Student: The target is a DUF3764 domain-containing protein from an unclassified Synechococcus, and the binder is a nanobody.

Target sequence: MSVLVMTVTTVITLKINVPFSEWVKSFDSDLGAQRHAEFGIKPLYRGVSKADRSKIVVIHQAPEGAADAFIQKYGEWISSHGVDLSTAEVGEWLEE

Starting binder: EVQLVESGGGLVQAGGSLRLSCVASGITSGLDFMAWYRQPPGNERDWVATIVGDDTYYADSVKGRFTVSRDNAKNTLYLQMNSLEPEDTATYYCWDLENQIWGQGTLVTVSS

The two are predicted to dock like this:
């Protein structure tokens, strides 16, 4: 039986060292959109914690493993826009 | 083991068309998550197009001119390239994300 590529919902929390409005410019940029599309990543949500303005959440729909591959390839770019990748917590959630 | 072999490259005049093929062997999951990249002479490898299930994605520089598709019965990924420009000159590679392997590449030269 063939192994099929699964779509997962990926929830990522991480810390930023710039204001949310500045980080959003990179996340919403044309370059950001192309880099997500390269890995089949569909951004669903981006937000900042009400209690801690340096903590953000990102939610994707993506093929299993695509978020990890994206971070591996573009980690320097992600960090250059204020993300502390050492704080990243990644969870993959299945849709029934 | 998985192997990818690209073909269909060659010399073409600007405005012309080519279709590249990427034949896969040893694939057990089909061609569900595949991509095309290209490496222009003296430059780094650039993303061209991705296919995931039935969804396709394109770099802005090729959108509207290139179409990725697959034929699972032949284990073959295709890249149809239309309205070619000299800037499309590159070695084209297919990539299988799931198995993390590259093909050997096929050269496309677009003359003006």
């Amino acid at each position: 039986m063939s192994v099929l590529v699964m779509t997962v919902t990926t929830v990522i929390t991480l810390k930023i060292n710039v204001p949310f409005s500045e980080w959003v410019k990179s996340f919403d940029s044309d370059l950001g959109a192309q880099r997500h599309a390269e890995f089949g990543i569909k951004p669903l949500y981006r937000g900042v914690s009400k209690a801690d303005r340096s903590k953000i959440v990102v939610i994707h729909q993506a093929p299993e493993g695509a978020a990890d591959a994206f971070i591996q390839k573009y980690g320097e770019w992600i960090s250059s826009h204020g993300v502390d990748l050492s704080t990243a917590e990644v969870g993959e959630w299945l849709e029934e | 083991e998985v192997q990818l072999v690209e073909s269909g490259g060659g010399l073409v005049q600007a405005g012309g068309s080519l279709r590249l093929s990427c034949v896969a062997s040893g694939i057990t999951s089909g061609l569900d998550f595949m991509a095309w990249y290209r490496q222009p002479p003296g430059n780094e490898r650039d993303w061209v197009a991705t296919i995931v299930g039935d969804d396709t994605y394109y770099a802005d520089s090729v959108k509207g001119r290139f179409t990725v598709s697959r034929d699972n019965a032949k284990n073959t990924l295709y890249l149809q390239m239309n309205s070619l420009e000299p800037e499309d000159t590159a070695t084209y590679y297919c990539w299988d994300l799931e198995n993390q392997i590259w093909g050997q590449g096929t050269l496309v030269t677009v003359s003006s």

Where do they meet?

Tutor: At the target's helical stretch from Gln34 to Phe39, nearby Lys42, and loops around Val5 and Pro63. Numbering is sequential along each chain, not by antibody convention. All structures and binding effects here are computed, not measured.

Student: Does p.Ser29Phe + p.Thr50Lys strengthen the binder's predicted hold?

Tutor: No, predicted binding gets far weaker. Binder Ser29 has no stable contact, while Thr50 in CDR2 hydrogen-bonds to the target's Glu38 backbone. The variant cannot be placed reliably. Lysine may not fit there, though neither mutation is isolated.

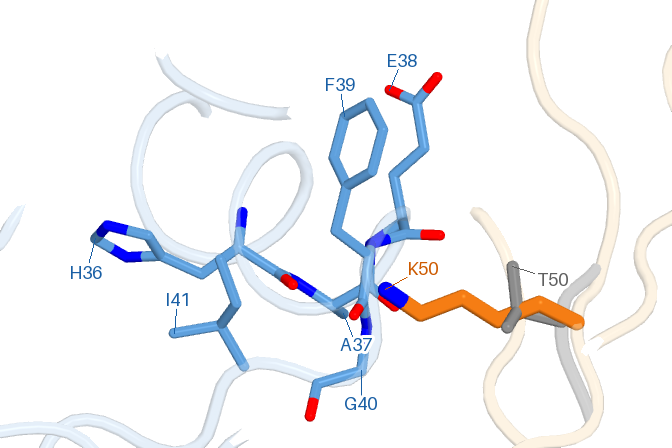
Mutation p.Thr50Lys on the earlier pose, old side chain gray and new orange, with target residues His36 to Ile41 in blue. Throughout, dashed lines are the polar contacts of just the one model drawn; some don't hold up in repeat predictions, and the text doesn't count them.

Student: Suppose p.Phe33Trp + p.Glu98Val is introduced. What happens?

Tutor: Binding is expected to weaken greatly. In CDR1, Phe33 lies against target Val5, Phe39, Pro63 and Ala66. Here the binder shifts, and Trp33 meets Thr7, Gly40, Ala62 and Pro63. Binder Val98 settles against target Val5, but Thr50 trades its Glu38 backbone bond for one to Ala37.

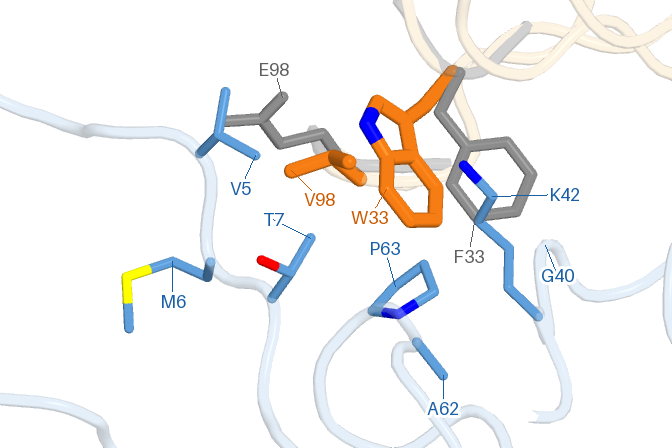
Mutations p.Phe33Trp + p.Glu98Val near target Val5, Thr7 and Pro63, with the old binder overlaid on the new pose.

Student: Is p.Ser29Phe + p.Gly30Thr worth synthesizing?

Tutor: Likely yes: predicted binding improves, making this the best design so far. Neither CDR1 position holds a lasting target contact before or after, so the contacts don't explain the gain.

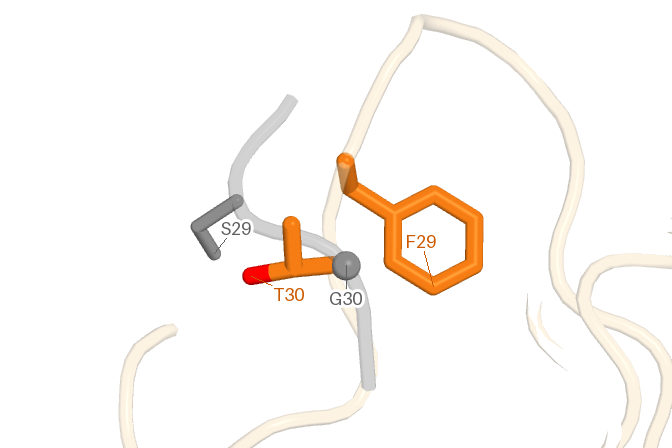
Mutations p.Ser29Phe + p.Gly30Thr, with no target residue close enough to draw.

Student: Tell me whether p.Thr50Ala is predicted to bind better or worse than that design.

Tutor: Far worse, by prediction. Threonine both touches target Glu38 and bonds to its backbone, whereas alanine leaves no dependable binding arrangement. This lone mutation suggests that threonine's hydroxyl, its shape or both matter.

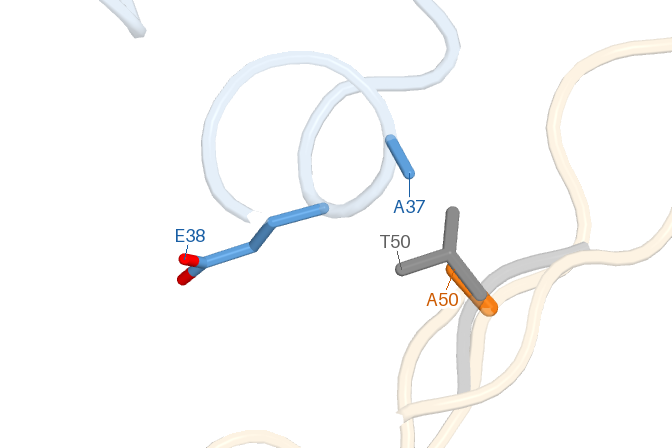
Mutation p.Thr50Ala on the earlier pose, beside target Ala37 and Glu38.

Student: Does p.Gly53Leu + p.Tyr58Thr tighten the modelled hold?

Tutor: No, modelled binding drops sharply. Both CDR2 positions only graze the target, before and after. Yet the binder moves: its Asp32 leaves target Val5, and its Phe33 leaves Phe39 and Ala66. Perhaps the original residues support the loop's shape.

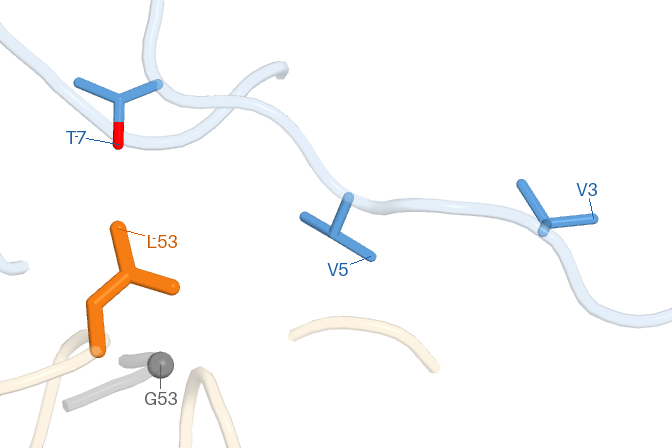
Mutation p.Gly53Leu near target Val3, Val5 and Thr7.

Student: Suppose the binder gets p.Leu97Phe. What follows?

Tutor: Binding is expected to improve, and the mutation is carried forward. Both side chains at this CDR3 position rest against target Phe39, but an aromatic ring may match that neighbour better. Framework Trp47 also gains contact with target Gln34.

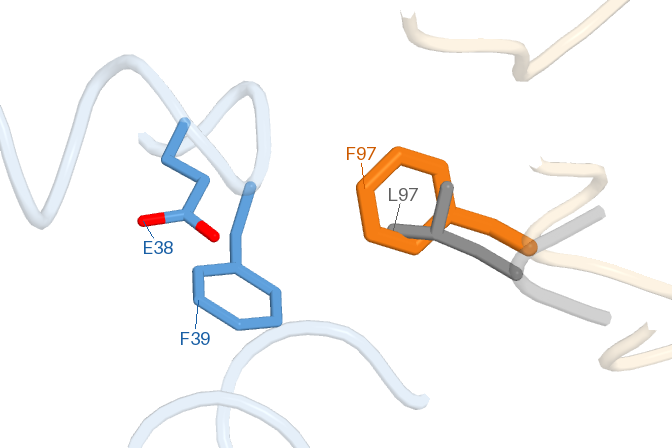
Mutation p.Leu97Phe beside target Glu38 and Phe39.

Student: Is p.Thr30Gly + p.Phe33His + p.Phe97Leu worth making?

Tutor: No, it is predicted to bind far worse. Binder Thr30 now touches target Leu4, whereas glycine only brushes Ser2. His33 keeps just Pro63 from its target patch, and Leu97 loses hold of Phe39. The loss of hydrophobic contact is a plausible cause.

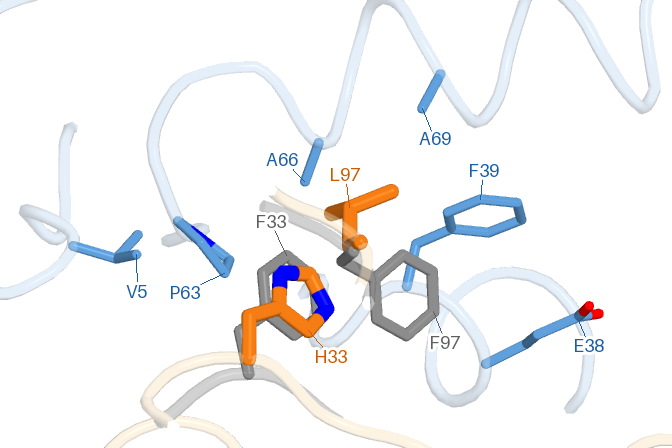
Mutations p.Phe33His + p.Phe97Leu near target Val5, Phe39, Pro63 and Ala66.

Student: Is p.Asp32Arg + p.Asp54Gly + p.Tyr57Trp better or worse than the best design so far?

Tutor: Worse, as modelled. Binder Asp32 touches target Leu4 and Val5 and bonds to the Val5 backbone; arginine retains only Leu4. Position 54 has no stable contact either way. Trp57 adds target Lys42 to tyrosine's Ala37 and Gly40 contacts, apparently without compensating.

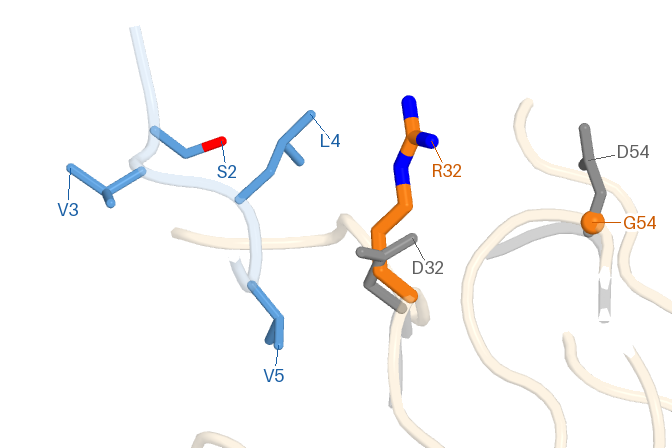
Mutations p.Asp32Arg + p.Asp54Gly with target Ser2 to Val5.

Student: Does p.Thr50Arg + p.Gly53Gln strengthen predicted binding?

Tutor: No, it is expected to weaken greatly, and no trustworthy complex emerges. Binder Gly53 has no regular partner, but Thr50 sits against the target's Glu38 backbone, where long, charged arginine may fit poorly.

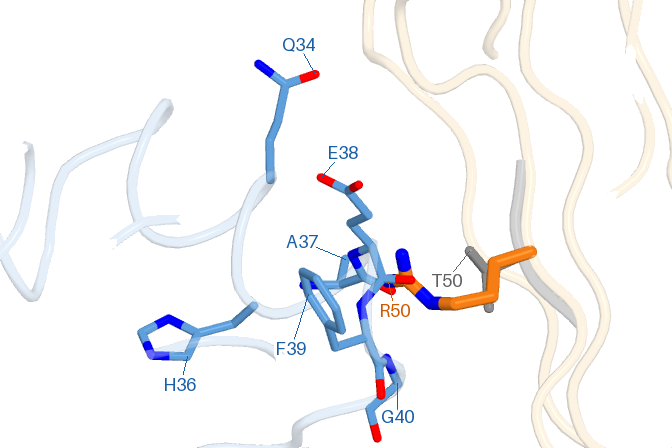
Mutation p.Thr50Arg on the earlier pose, near target Ala37, Glu38 and Phe39.

Student: Suppose p.Thr30Asp + p.Thr50Ile goes in. What happens?

Tutor: Computed binding becomes much weaker, with the binder's placement uncertain. The replaced threonines contact target Leu4 and Glu38, respectively. Isoleucine is branched like threonine but lacks its hydroxyl, which points to the hydrogen bond, although Asp30 may contribute.

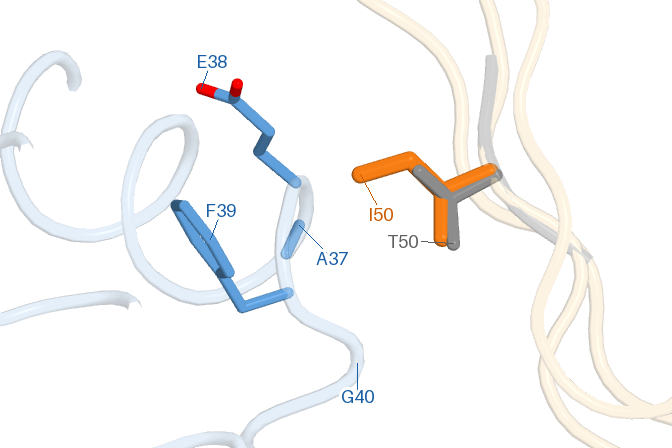
Mutation p.Thr50Ile on the earlier pose, beside target Ala37 to Gly40.

Student: Is p.Asp32Tyr + p.Phe33Trp + p.Tyr57Phe worth synthesizing?

Tutor: Yes, it is predicted to bind better, and it becomes the best design so far. Binder Tyr32 exchanges aspartate's Val5 backbone bond for one to target Thr7, and lies along Val5 and Met6. Trp33 keeps phenylalanine's hydrophobic patch and bonds to the target's Phe39 backbone, presumably through its ring NH. Phe57 adds target Lys42, and binder Glu98 gains Val5.

No single mutation can be credited. Tryptophan fares differently here than alongside Val98, so its surroundings seem to matter.

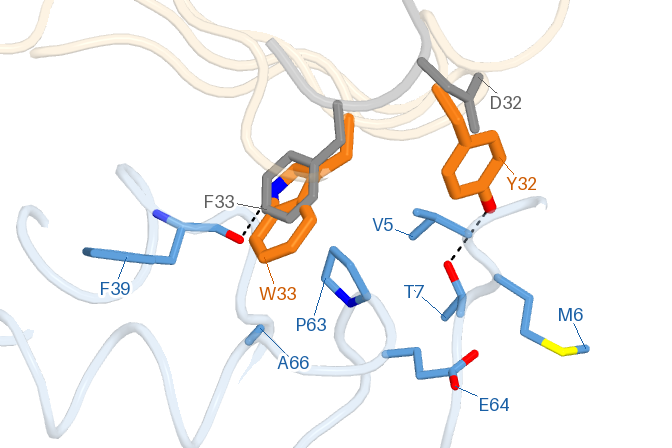
Mutations p.Asp32Tyr + p.Phe33Trp among target Val5, Met6, Thr7, Phe39 and Pro63.

Student: Tell me whether p.Tyr32Met + p.Ala59Ile leaves modelled binding better or worse.

Tutor: Neither; predicted binding is about equal, so these aren't kept. Met32 retains only target Val5, while Ile59 meets Gln34 more fully than alanine does. Binder Asp60 loses its Gln34 hydrogen bonds, and Trp33 its packing against Phe39. Gains and losses may cancel.

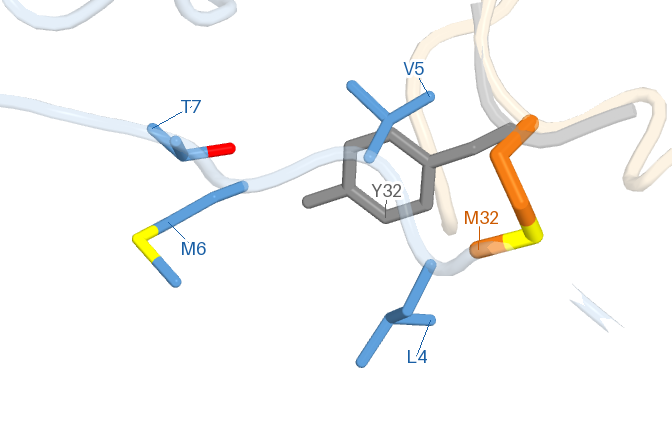
Mutation p.Tyr32Met beside target Leu4 to Thr7.

Student: Does p.Tyr32Leu strengthen the predicted hold?

Tutor: No, computed binding stays roughly level, and tyrosine remains. Leucine gives up target Met6 and Thr7 but covers Val3, Leu4 and Val5, while binder Glu98 loses Val5. Nonpolar contact with this greasy loop can apparently replace the hydrogen bond.

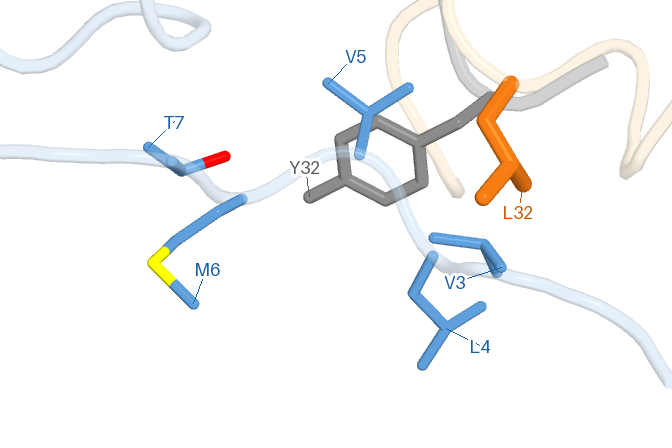
Mutation p.Tyr32Leu beside target Val3 to Thr7.

Student: Suppose p.Phe29Ser + p.Asp55Glu is introduced. What changes?

Tutor: Very little change is expected, and neither is retained. Binder position 29 still lacks a stable partner. Glu55 preserves aspartate's negative charge and salt bridge to target Lys42, adding some packing without evident benefit.

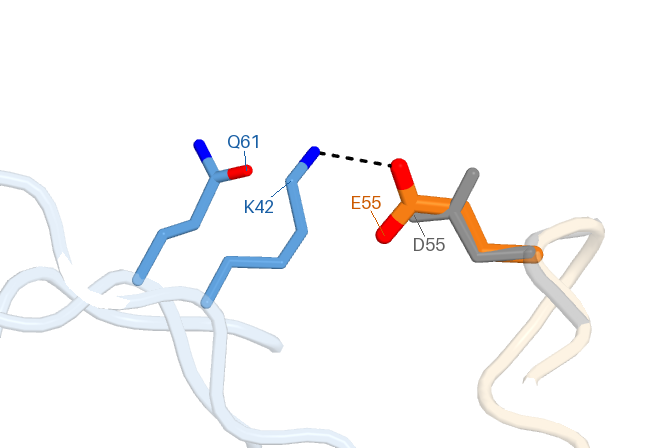
Mutation p.Asp55Glu near target Lys42 and Gln61.

Student: Is p.Asp55Gln + p.Ala59Ser + p.Phe97Tyr worth making?

Tutor: No, it is predicted to bind worse. Neutral Gln55 reduces the salt bridge with target Lys42 to a hydrogen bond. Ser59, like alanine, only skims target Gln34. Tyr97 keeps target Phe39 and bonds to the Glu38 backbone, while binder Thr50 loses its packing there. The missing charge may be responsible.

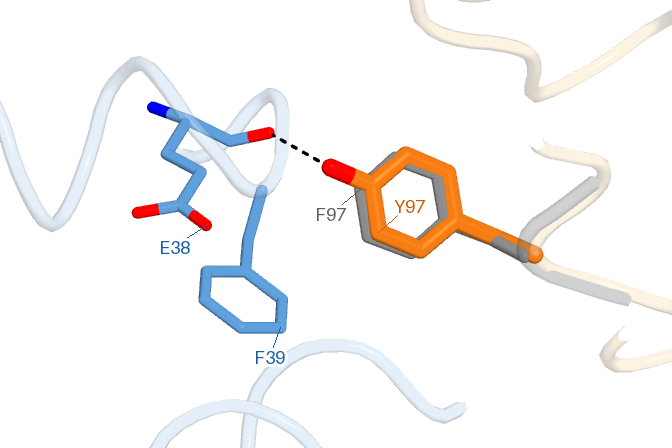
Mutation p.Phe97Tyr beside target Glu38 and Phe39.

Student: Is p.Tyr32Val + p.Trp33Asn + p.Phe57His better or worse than the best design so far?

Tutor: Far worse in the prediction, with no convincing placement. The three original aromatics cover the target from Val5 and Met6 through Phe39 and Pro63 to Lys42. Smaller or more polar replacements probably cannot fill that surface, though their separate effects are unknown.

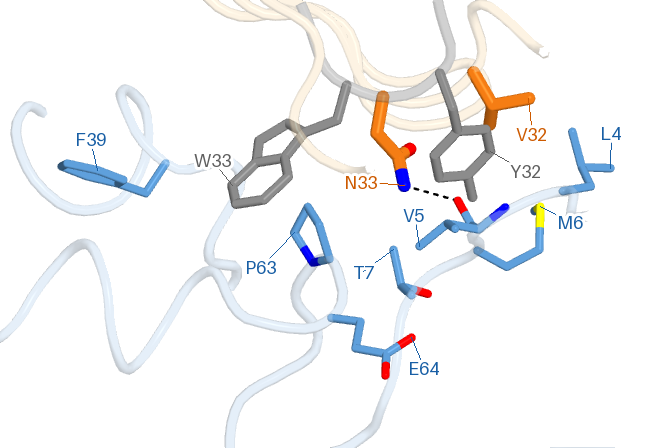
Mutations p.Tyr32Val + p.Trp33Asn near target Val5, Met6, Phe39 and Pro63.

Student: Does p.Phe97Tyr alone strengthen modelled binding?

Tutor: No, predicted binding stays about the same, so phenylalanine remains. Tyrosine again keeps target Phe39 and adds the Glu38 backbone bond, and binder Asp55 gains packing against Lys42. The loss in the earlier variant carrying Tyr97 therefore more likely involves binder position 55 or 59.

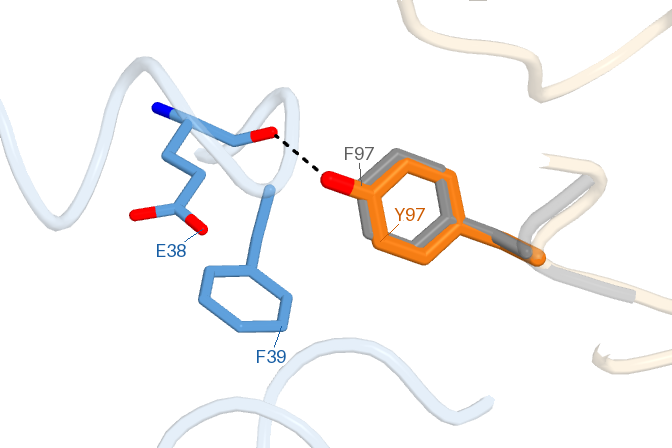
Mutation p.Phe97Tyr with target Glu38 and Phe39.

Student: Which design is best overall?

Tutor: The one carrying p.Ser29Phe + p.Gly30Thr + p.Asp32Tyr + p.Phe33Trp + p.Tyr57Phe + p.Leu97Phe. It is predicted to bind far better than the start, with a confidently modelled interface.

Final binder: EVQLVESGGGLVQAGGSLRLSCVASGITFTLYWMAWYRQPPGNERDWVATIVGDDTFYADSVKGRFTVSRDNAKNTLYLQMNSLEPEDTATYYCWDFENQIWGQGTLVTVSS

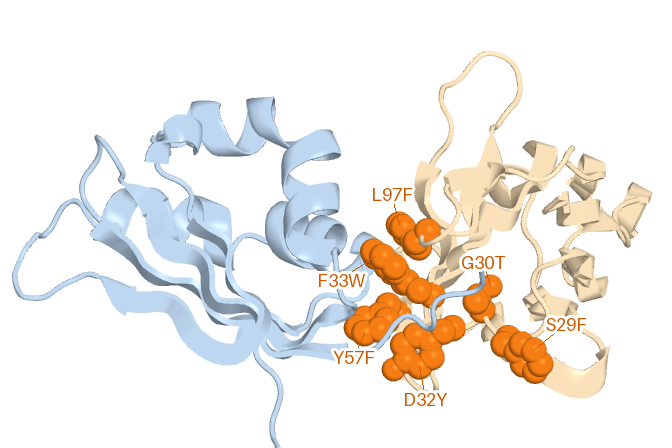
The final complex, target pale blue and binder pale orange, with side chains that differ from the start as orange spheres.

Student: What does this target want from a binder?

Tutor: The predictions favor threonine at binder position 50, bonded to the target's Glu38 backbone; a large aromatic at 33 against Val5, Phe39, Pro63 and Ala66; and phenylalanine or tyrosine at 97 against Phe39. Position 32 accepts tyrosine or leucine along the Val5 loop. An acidic residue at 55 and an aromatic at 57 appear to suit the Lys42 edge, while framework Tyr37, Trp47 and Asp60 hold the target's helix.

They argue against replacing Thr50 and, less certainly because those mutations come in combinations, against small or polar residues at 33, larger ones at 53, arginine at 32 and losing the charge at 55.